Antibody mutations at the surface of a CBS domain-containing protein

An arginine in a loop near the C-terminus marked this site on a betaproteobacterial CBS domain-containing protein, meeting both a framework residue and CDR-H3 of the starting antibody Fv. All structures and outcomes here were computed, and none was checked by experiment.

Target: MLPGTSRRTRPDPRGAAATFPPSLFPDSRRIMKPDADNLCRSVMSQPPVVLKPTDPLLAALQAMVHHRLPALPVAEDDGHYVGMLPRSRLIALAMPRVLRLEDAQHPLSRLQGSFMQDTLANLQERIDAVADDPVSRHIDPEVPVIGPDSTLMNAMLYLHRQRNILPVVEHRQLIGIVSVWDVLARLGRMR

Starting Fv: VH: EVQLVQSGAEVKKPGSSVKVSCKASGYNITYHLTHWVRQAPGQSLEWIGYIIPAADKTDYNQKFKNRATLTVDNPTNTAYMELSSLRSEDTAFYYCVNTDAHFHYWGQGTLVTVSS VL: DIQLTQSPSTLSASVGDRVTITCRASESIDEEGEYGFTWFQQKPGKAPKLLMYAASELASGVPSRFSGSGSGTEFTLTISSLQPDDFATYYCQQRSDYKLSFGQGTKVEVK

Here is the predicted structure of the unmutated complex.
């Protein structure tokens, strides 16, 4: 069916870019055409790996490093979305327990101590202690998600504000991801 | 397809405890966050706490911290909320709430009446 | 801990009226908190029903006469043309670090 041409996968970037509406933050709502090339389905990609809740944390760390992703999606065997495992969680697990248990009311300036002298071996030891944990122990099930029919601008707002990769979820199923790179790749293409 | 079915109404005396169950169907409660919320008759909603079984995380509204206990029995896919040292002010509808991204599912509510 | 205050507490309206309910936060809500900012509708004897999420997104099956907006400390729910099914109590909710806060509710009743 698609001989050497990508069937309607590339919107006209001049039209889309030139007609971006003024910012409607925070009090505006726009009515967007259902078929317009302004939906997340038009830029989403397939995750290179989907973790299972029962996968060991070490395997997840290795996959995240290999694919150079800021987070990996987690779903059950039947595709039900469970959550995201962000790289920040792995960094936190390598840090002293005091820092992992602190909420926002205990800034780092109050934690004076020898942990600033930690070596890579110290960090490795902490990771080794949790390496066999199931991924489900370390996910955040309430990381923002977006639907395939949500607007591209909504996705850009989340990515800009939180610097995360976004899972695309429909009917509780993980169907894709949207990263900053998925969006920028489309904006950087020339005809 | 997702349902949260709670145990039936209870009448309790002051000073006693109550344990409300919330059985989930249509998903695995182990991997998801469950909130507990109550509403006294004619009053607003009040958050009690949450549990994320897989993460071994619980947290409570400060008001309930020393009296509420949230647990989950993974094999039966059932969440529990226990409230001890009951007072007449604890008379309320108690709800379990599952959040799944931006989809919210509420149990039907359990009326707990505390009277002498 | 963010406290939410709704206004008005009670609102008398007629079918066809435009209704606006305001929810004010005790401190500014950032973008993460906006994602967790939610409106519920509750009728007597029933559990609350999700109406809006992420401050401005309609939940599945909710009529388009409902709309939400706001940021920072002030959020609004608007019903563009009140229908008989819309007489109910409305709650705002904020979620931060999994913890929930609820507004005290706004009862919309027949004038």

Antibody residues are labelled HC (heavy chain) or LC (light chain) and numbered sequentially along each chain; unlabelled residues belong to the target. The arginine, Arg172, formed a salt bridge with HC Asp100. The starting Fv served as the first lead.

1. With HC Ala55 to Gln, in CDR-H2, the predicted interaction benefited greatly. Alanine had only grazed Ser136 and Arg137. Glutamine packed against Arg137 and hydrogen-bonded to the Ile139 backbone, probably helped by its reach and polar tip, although the pose also shifted. This mutant became the current lead.

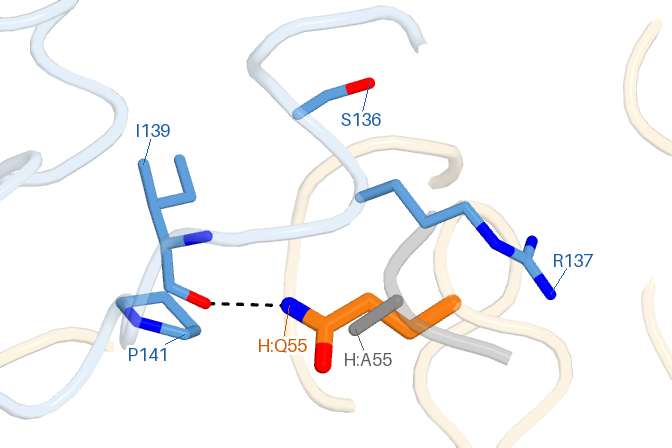
HC Ala55 to Gln beside Ser136, Arg137 and Ile139, with the old side chain gray, the new one orange and target residues blue. Each close-up shows one of several predicted models, with close polar atoms joined by dashes; only those that persist from model to model count as bonds in the text.

2. When HC Tyr31 to Gln was assessed, the mutant fell far below the current lead in the model. This CDR-H1 tyrosine had rested against Pro53, Glu76, Val82 and Ser136, whereas glutamine reached only Pro53. The patch apparently needed a side chain large enough to cover it.

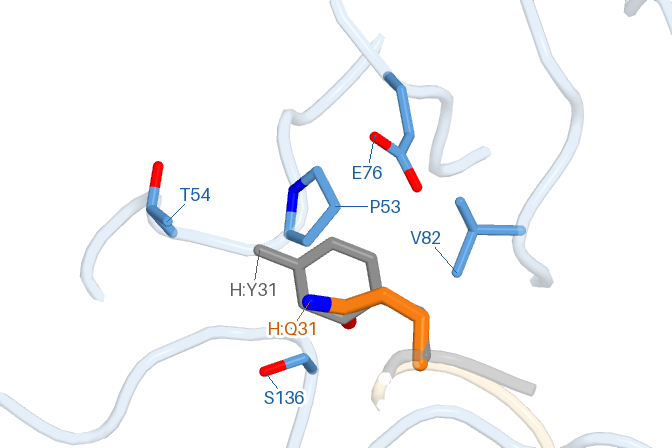
HC Tyr31 to Gln with Pro53, Glu76, Val82 and Ser136.

3. Together, HC Phe103 to Asn, HC Tyr105 to Glu and LC Arg95 to Ile disfavored predicted binding. HC position 103 remained marginal, HC 105 largely lost its packing on Arg172, and LC 95 gave up its packing and salt bridge with Glu142. Losing that charge pair was a plausible cause, but it was not isolated.

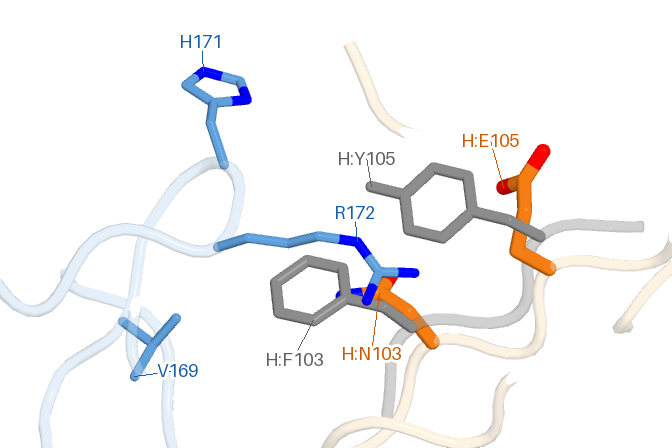
HC Phe103 to Asn and HC Tyr105 to Glu near Val169, His171 and Arg172.

4. For HC Asp100 to Trp, in CDR-H3, predicted binding went down. Tryptophan packed against Tyr81 and Arg172 and hydrogen-bonded to the Tyr81 backbone, but could not preserve the Arg172 salt bridge. Complementary charge seemed to matter more here than added surface.

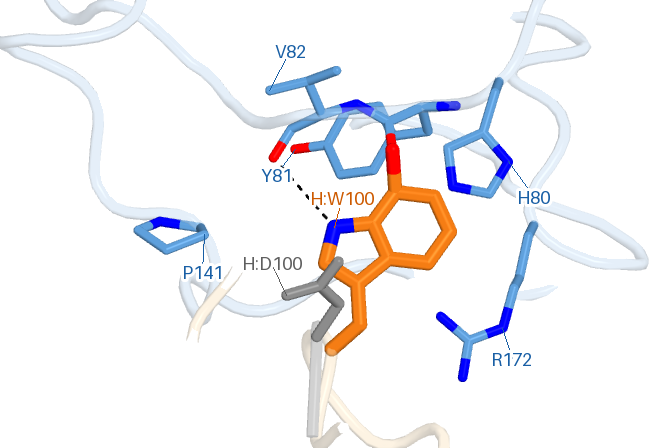
HC Asp100 to Trp with Tyr81 and Arg172.

5. The combination of HC Tyr31 to Arg, HC Leu33 to Ile and HC Ala101 to Ser was a predicted setback. Arginine gained a salt bridge to Glu76 but left Ser136, and isoleucine lost a faint Glu142 contact. Serine still touched Val145, without alanine's backbone hydrogen bond to Pro141. The HC Asp100 salt bridge also disappeared, so no single mutation could be blamed.

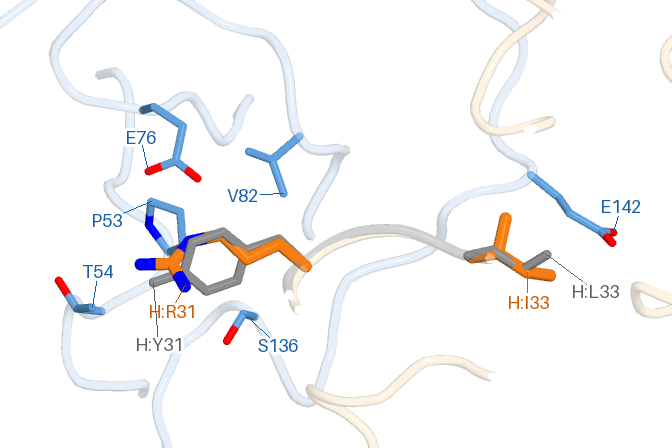
HC Tyr31 to Arg and HC Leu33 to Ile with Pro53, Glu76, Ser136 and Glu142.

6. Carrying LC Glu57 to Asn, in CDR-L2, the antibody was essentially unchanged in predicted binding. Both side chains hydrogen-bonded to Asn154, suggesting that this contact needed no charge. Elsewhere, the salt bridge between LC Glu31 and Arg161 was lost without evident cost.

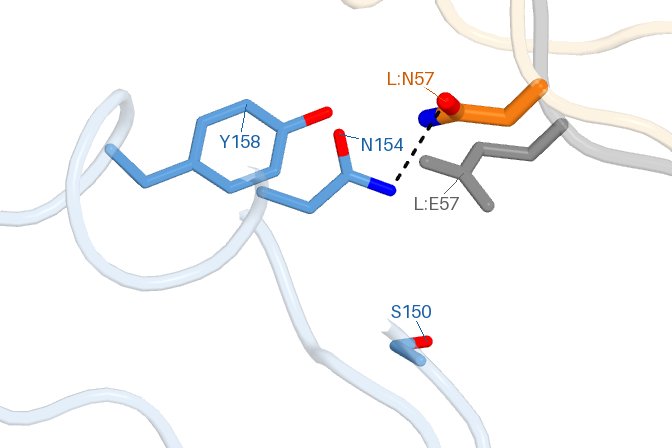
LC Glu57 to Asn near Ser150, Asn154 and Tyr158.

7. With HC Asn28 to Arg, HC Ala101 to Gly and LC Glu57 to Ile, the modelled interaction suffered. Arginine turned a faint Glu76 contact into a salt bridge, and HC His102 gained a hydrogen bond to the Val145 backbone. However, glycine lost the Pro141 bond and Val145 packing, while isoleucine traded the Asn154 hydrogen bond for packing on Asn154 and Tyr158. The losses may have outweighed the gains.

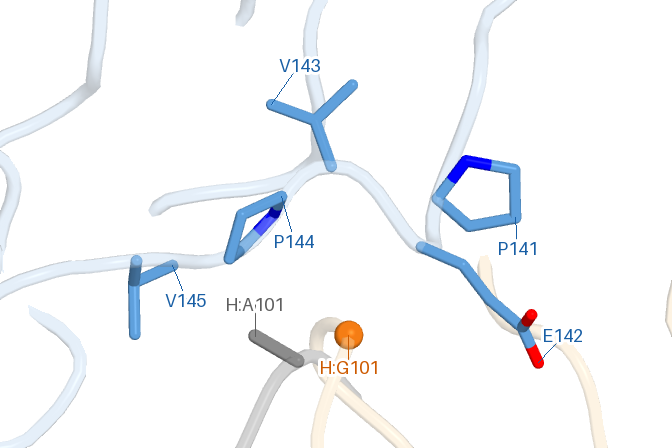
HC Ala101 to Gly along the stretch from Pro141 to Val145.

8. Assessed together, HC Ile52 to Leu, HC Ala101 to Ser and HC Phe103 to Glu outperformed the current lead in the model. Leucine reached Pro141, where isoleucine had made no stable contact. Phenylalanine had only brushed Val169 and Arg172; glutamate packed on His171 and hydrogen-bonded to its backbone, while its own backbone bonded to Arg172. HC Gln55 added a bond to the Ser136 backbone. These gains presumably outweighed serine's loss of the Pro141 bond and most Val145 contact, and the departure of HC Val2 from Arg172. All three mutations were carried forward, their separate contributions unknown.

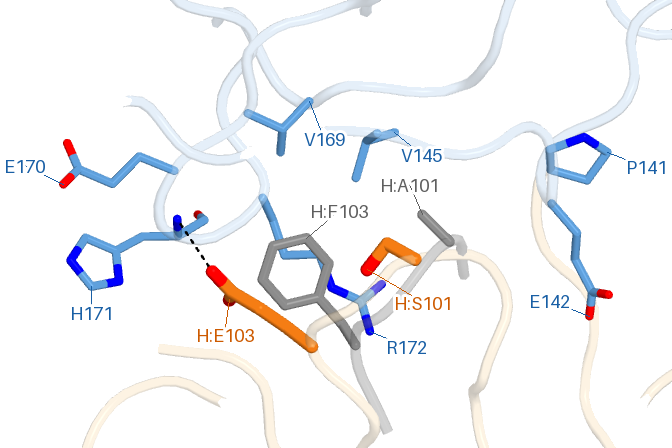
HC Phe103 to Glu and HC Ala101 to Ser with Pro141, Val145, His171 and Arg172.

9. HC Ala54 to His, in CDR-H2, disfavored binding in the model. Alanine had scarcely met the target, whereas histidine packed on Pro134 and Ser136 and formed hydrogen bonds with Ser136 and Arg137. HC Tyr27 lost its packing on His80, but the contacts did not clearly explain the decline.

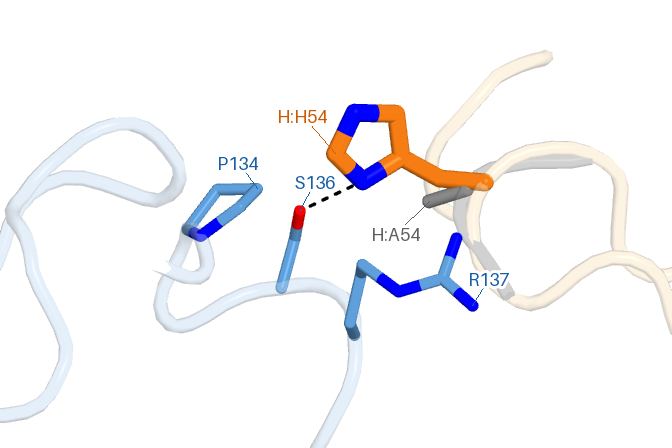
HC Ala54 to His with Pro134, Ser136 and Arg137.

10. For LC Glu34 to Asp, in CDR-L1, predicted binding stayed flat. Both acids only skimmed Arg161, so shortening the side chain probably had little to disturb.

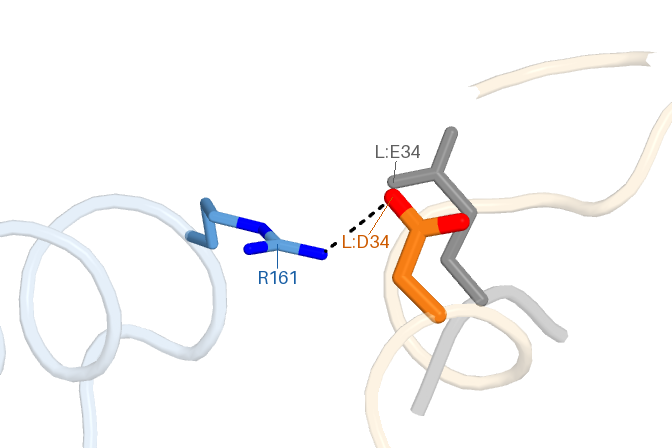
LC Glu34 to Asp near Arg161.

11. Combining HC Asn28 to His, HC Tyr31 to Arg and LC Tyr98 to Lys was neutral in the prediction. Histidine packed on Glu76, and arginine bridged to it while retaining Pro53 and Val82. Lysine exchanged tyrosine's Asp140 hydrogen bond and its packing on Asp140 and Glu142 for a backbone bond to Glu142. HC Leu52 left Pro141, and HC Val2 returned to Arg172. Gains and losses may have cancelled, and the current lead stayed.

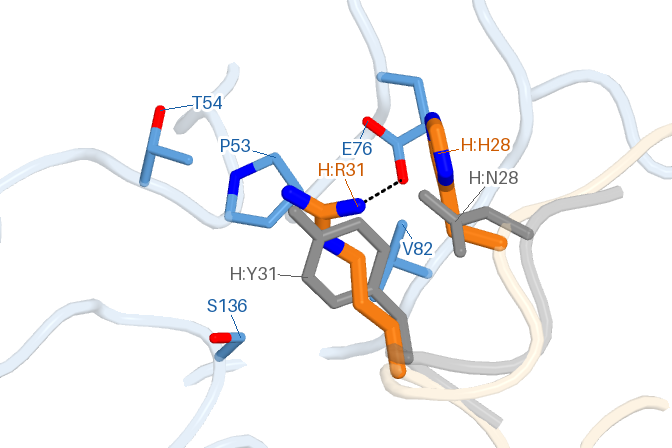
HC Tyr31 to Arg and HC Asn28 to His with Pro53, Glu76 and Val82.

12. Carrying LC Leu100 to Trp, in CDR-L3, the antibody was impaired in predicted binding. Neither residue held a stable target contact, so the bulky ring likely acted indirectly. HC Glu103 lost its backbone bond to Arg172 and LC Arg95 its packing on Glu142, although the heavy chain gained packing on Arg172 and Val145.

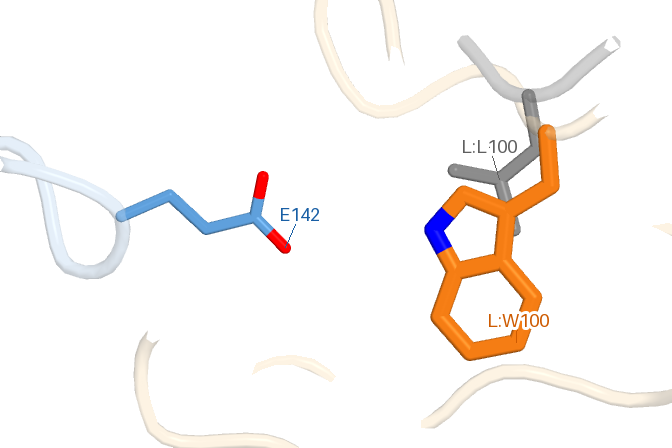
LC Leu100 to Trp, shown with Glu142.

13. With HC Leu33 to Tyr, HC Leu52 to Val and HC Gln55 to Tyr, the predicted interaction suffered badly. Both tyrosines reached Pro141, which the shorter valine no longer held. HC Tyr55 bonded to the backbone of Ile139 and Asp140 but abandoned Ser136 and Arg137. The pose shifted, and the salt bridge from HC Asp56 to Arg137 broke, along with packing on His80 and His171. Two added rings may have crowded this region.

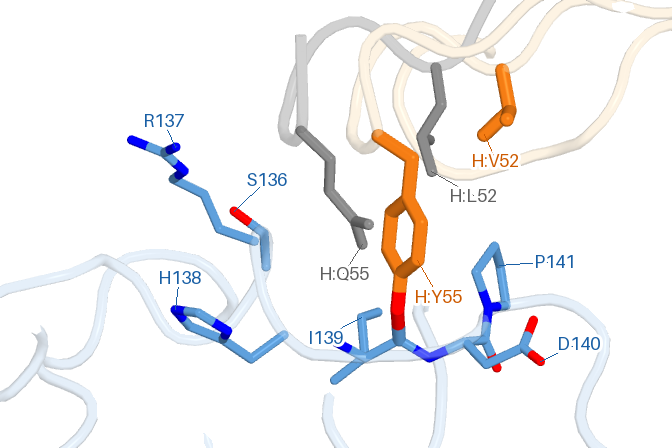
HC Gln55 to Tyr and HC Leu52 to Val along Ser136 to Pro141.

14. Assessed as a set, HC Pro53 to Leu, HC Asp100 to Gln and HC Glu103 to Phe fell far short of the current lead in the model. The complex could not be placed reliably, leaving the new contacts unknown. Removing both acids facing His171 and Arg172 was a likely factor, though replacing the proline, which had no stable target contact, could have reshaped CDR-H2.

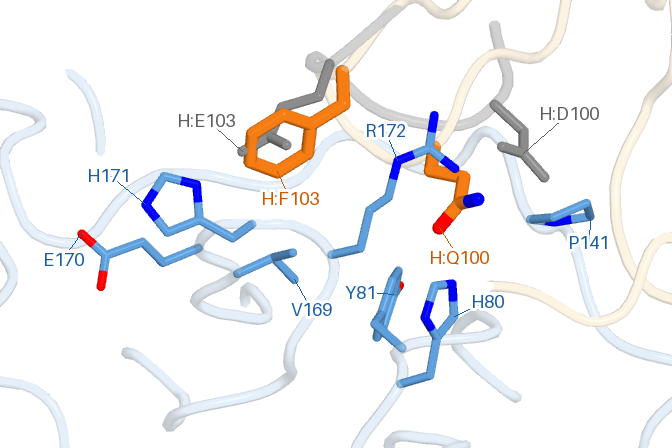
HC Glu103 to Phe and HC Asp100 to Gln near His171 and Arg172, with the mutant laid onto the earlier design's pose.

15. LC Tyr35 to Lys, in CDR-L1, disfavored predicted binding. Lysine still packed on Pro144 and Tyr158, while LC Tyr98 lost its packing on Asp140. A flexible, charged chain probably suited the proline and aromatic surface less well than a flat ring.

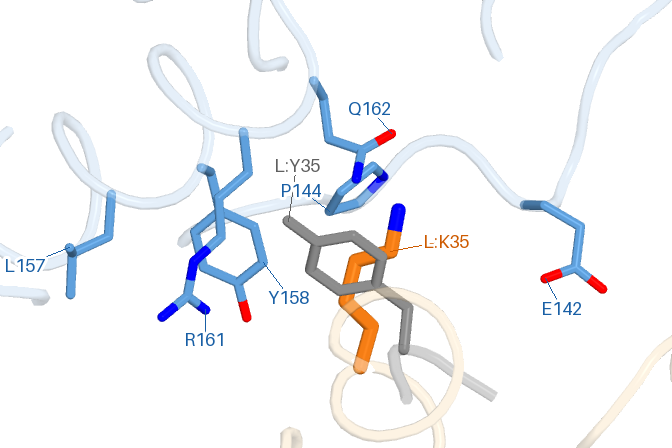
LC Tyr35 to Lys with Pro144, Tyr158 and Arg161.

16. For HC Tyr105 to Ser, in CDR-H3, predicted binding was level. A hydrogen bond to Arg172 replaced packing against it, and HC Val2 regained that arginine as HC Glu103 lost its His171 packing. The ring appeared dispensable, but the mutation was not kept.

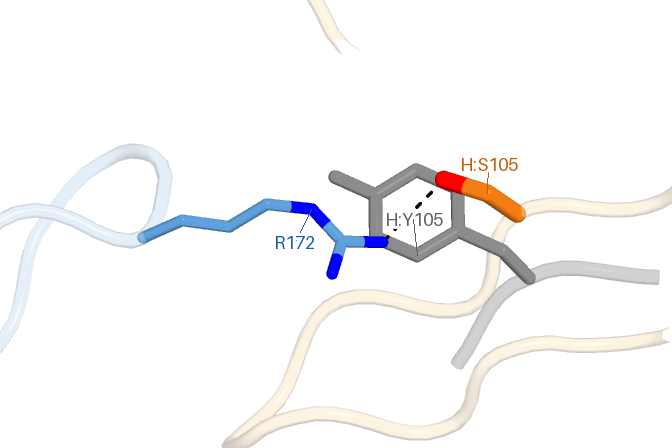
HC Tyr105 to Ser beside Arg172.

The best design overall was mutant 8, predicted to bind far better than the start, with a confidently modelled interface. It carried HC Ile52 to Leu, Ala55 to Gln, Ala101 to Ser and Phe103 to Glu.

Final Fv: VH: EVQLVQSGAEVKKPGSSVKVSCKASGYNITYHLTHWVRQAPGQSLEWIGYILPAQDKTDYNQKFKNRATLTVDNPTNTAYMELSSLRSEDTAFYYCVNTDSHEHYWGQGTLVTVSS VL: DIQLTQSPSTLSASVGDRVTITCRASESIDEEGEYGFTWFQQKPGKAPKLLMYAASELASGVPSRFSGSGSGTEFTLTISSLQPDDFATYYCQQRSDYKLSFGQGTKVEVK

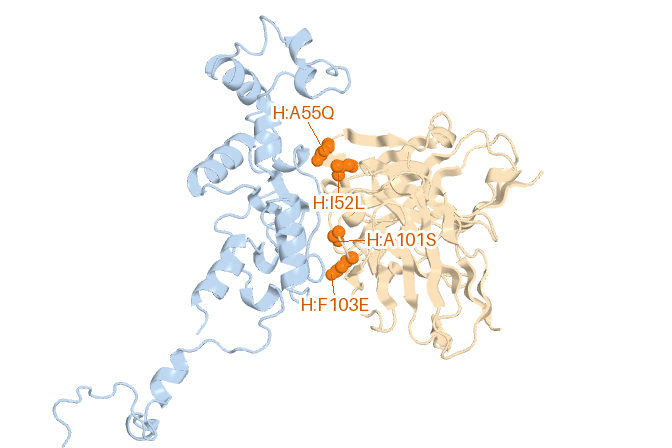
The final complex, with the target pale blue, the antibody pale orange and side chains that differ from the start as orange spheres.

The predictions favored an acid at HC 100 facing Arg172, glutamine at HC 55 bonding to the backbone of Ser136 and Ile139, and broad coverage of Pro53, Glu76 and Val82 from HC 31. Tyrosine supplied that coverage, and arginine was tolerated in one combination. They also favored an aromatic ring at LC 35 against Pro144 and Tyr158. Glutamate at HC 103 beside His171, leucine at HC 52 on Pro141, and the charge pairs of HC Asp56 with Arg137 and LC Arg95 with Glu142 looked worth keeping, though none was tested alone. LC 57 accepted either hydrogen-bonding side chain tried, and LC 34 and HC 105 offered some latitude. The predictions argued against glutamine at HC 31, added bulk at HC 54 or LC 100, and giving up the Arg172 salt bridge for extra packing.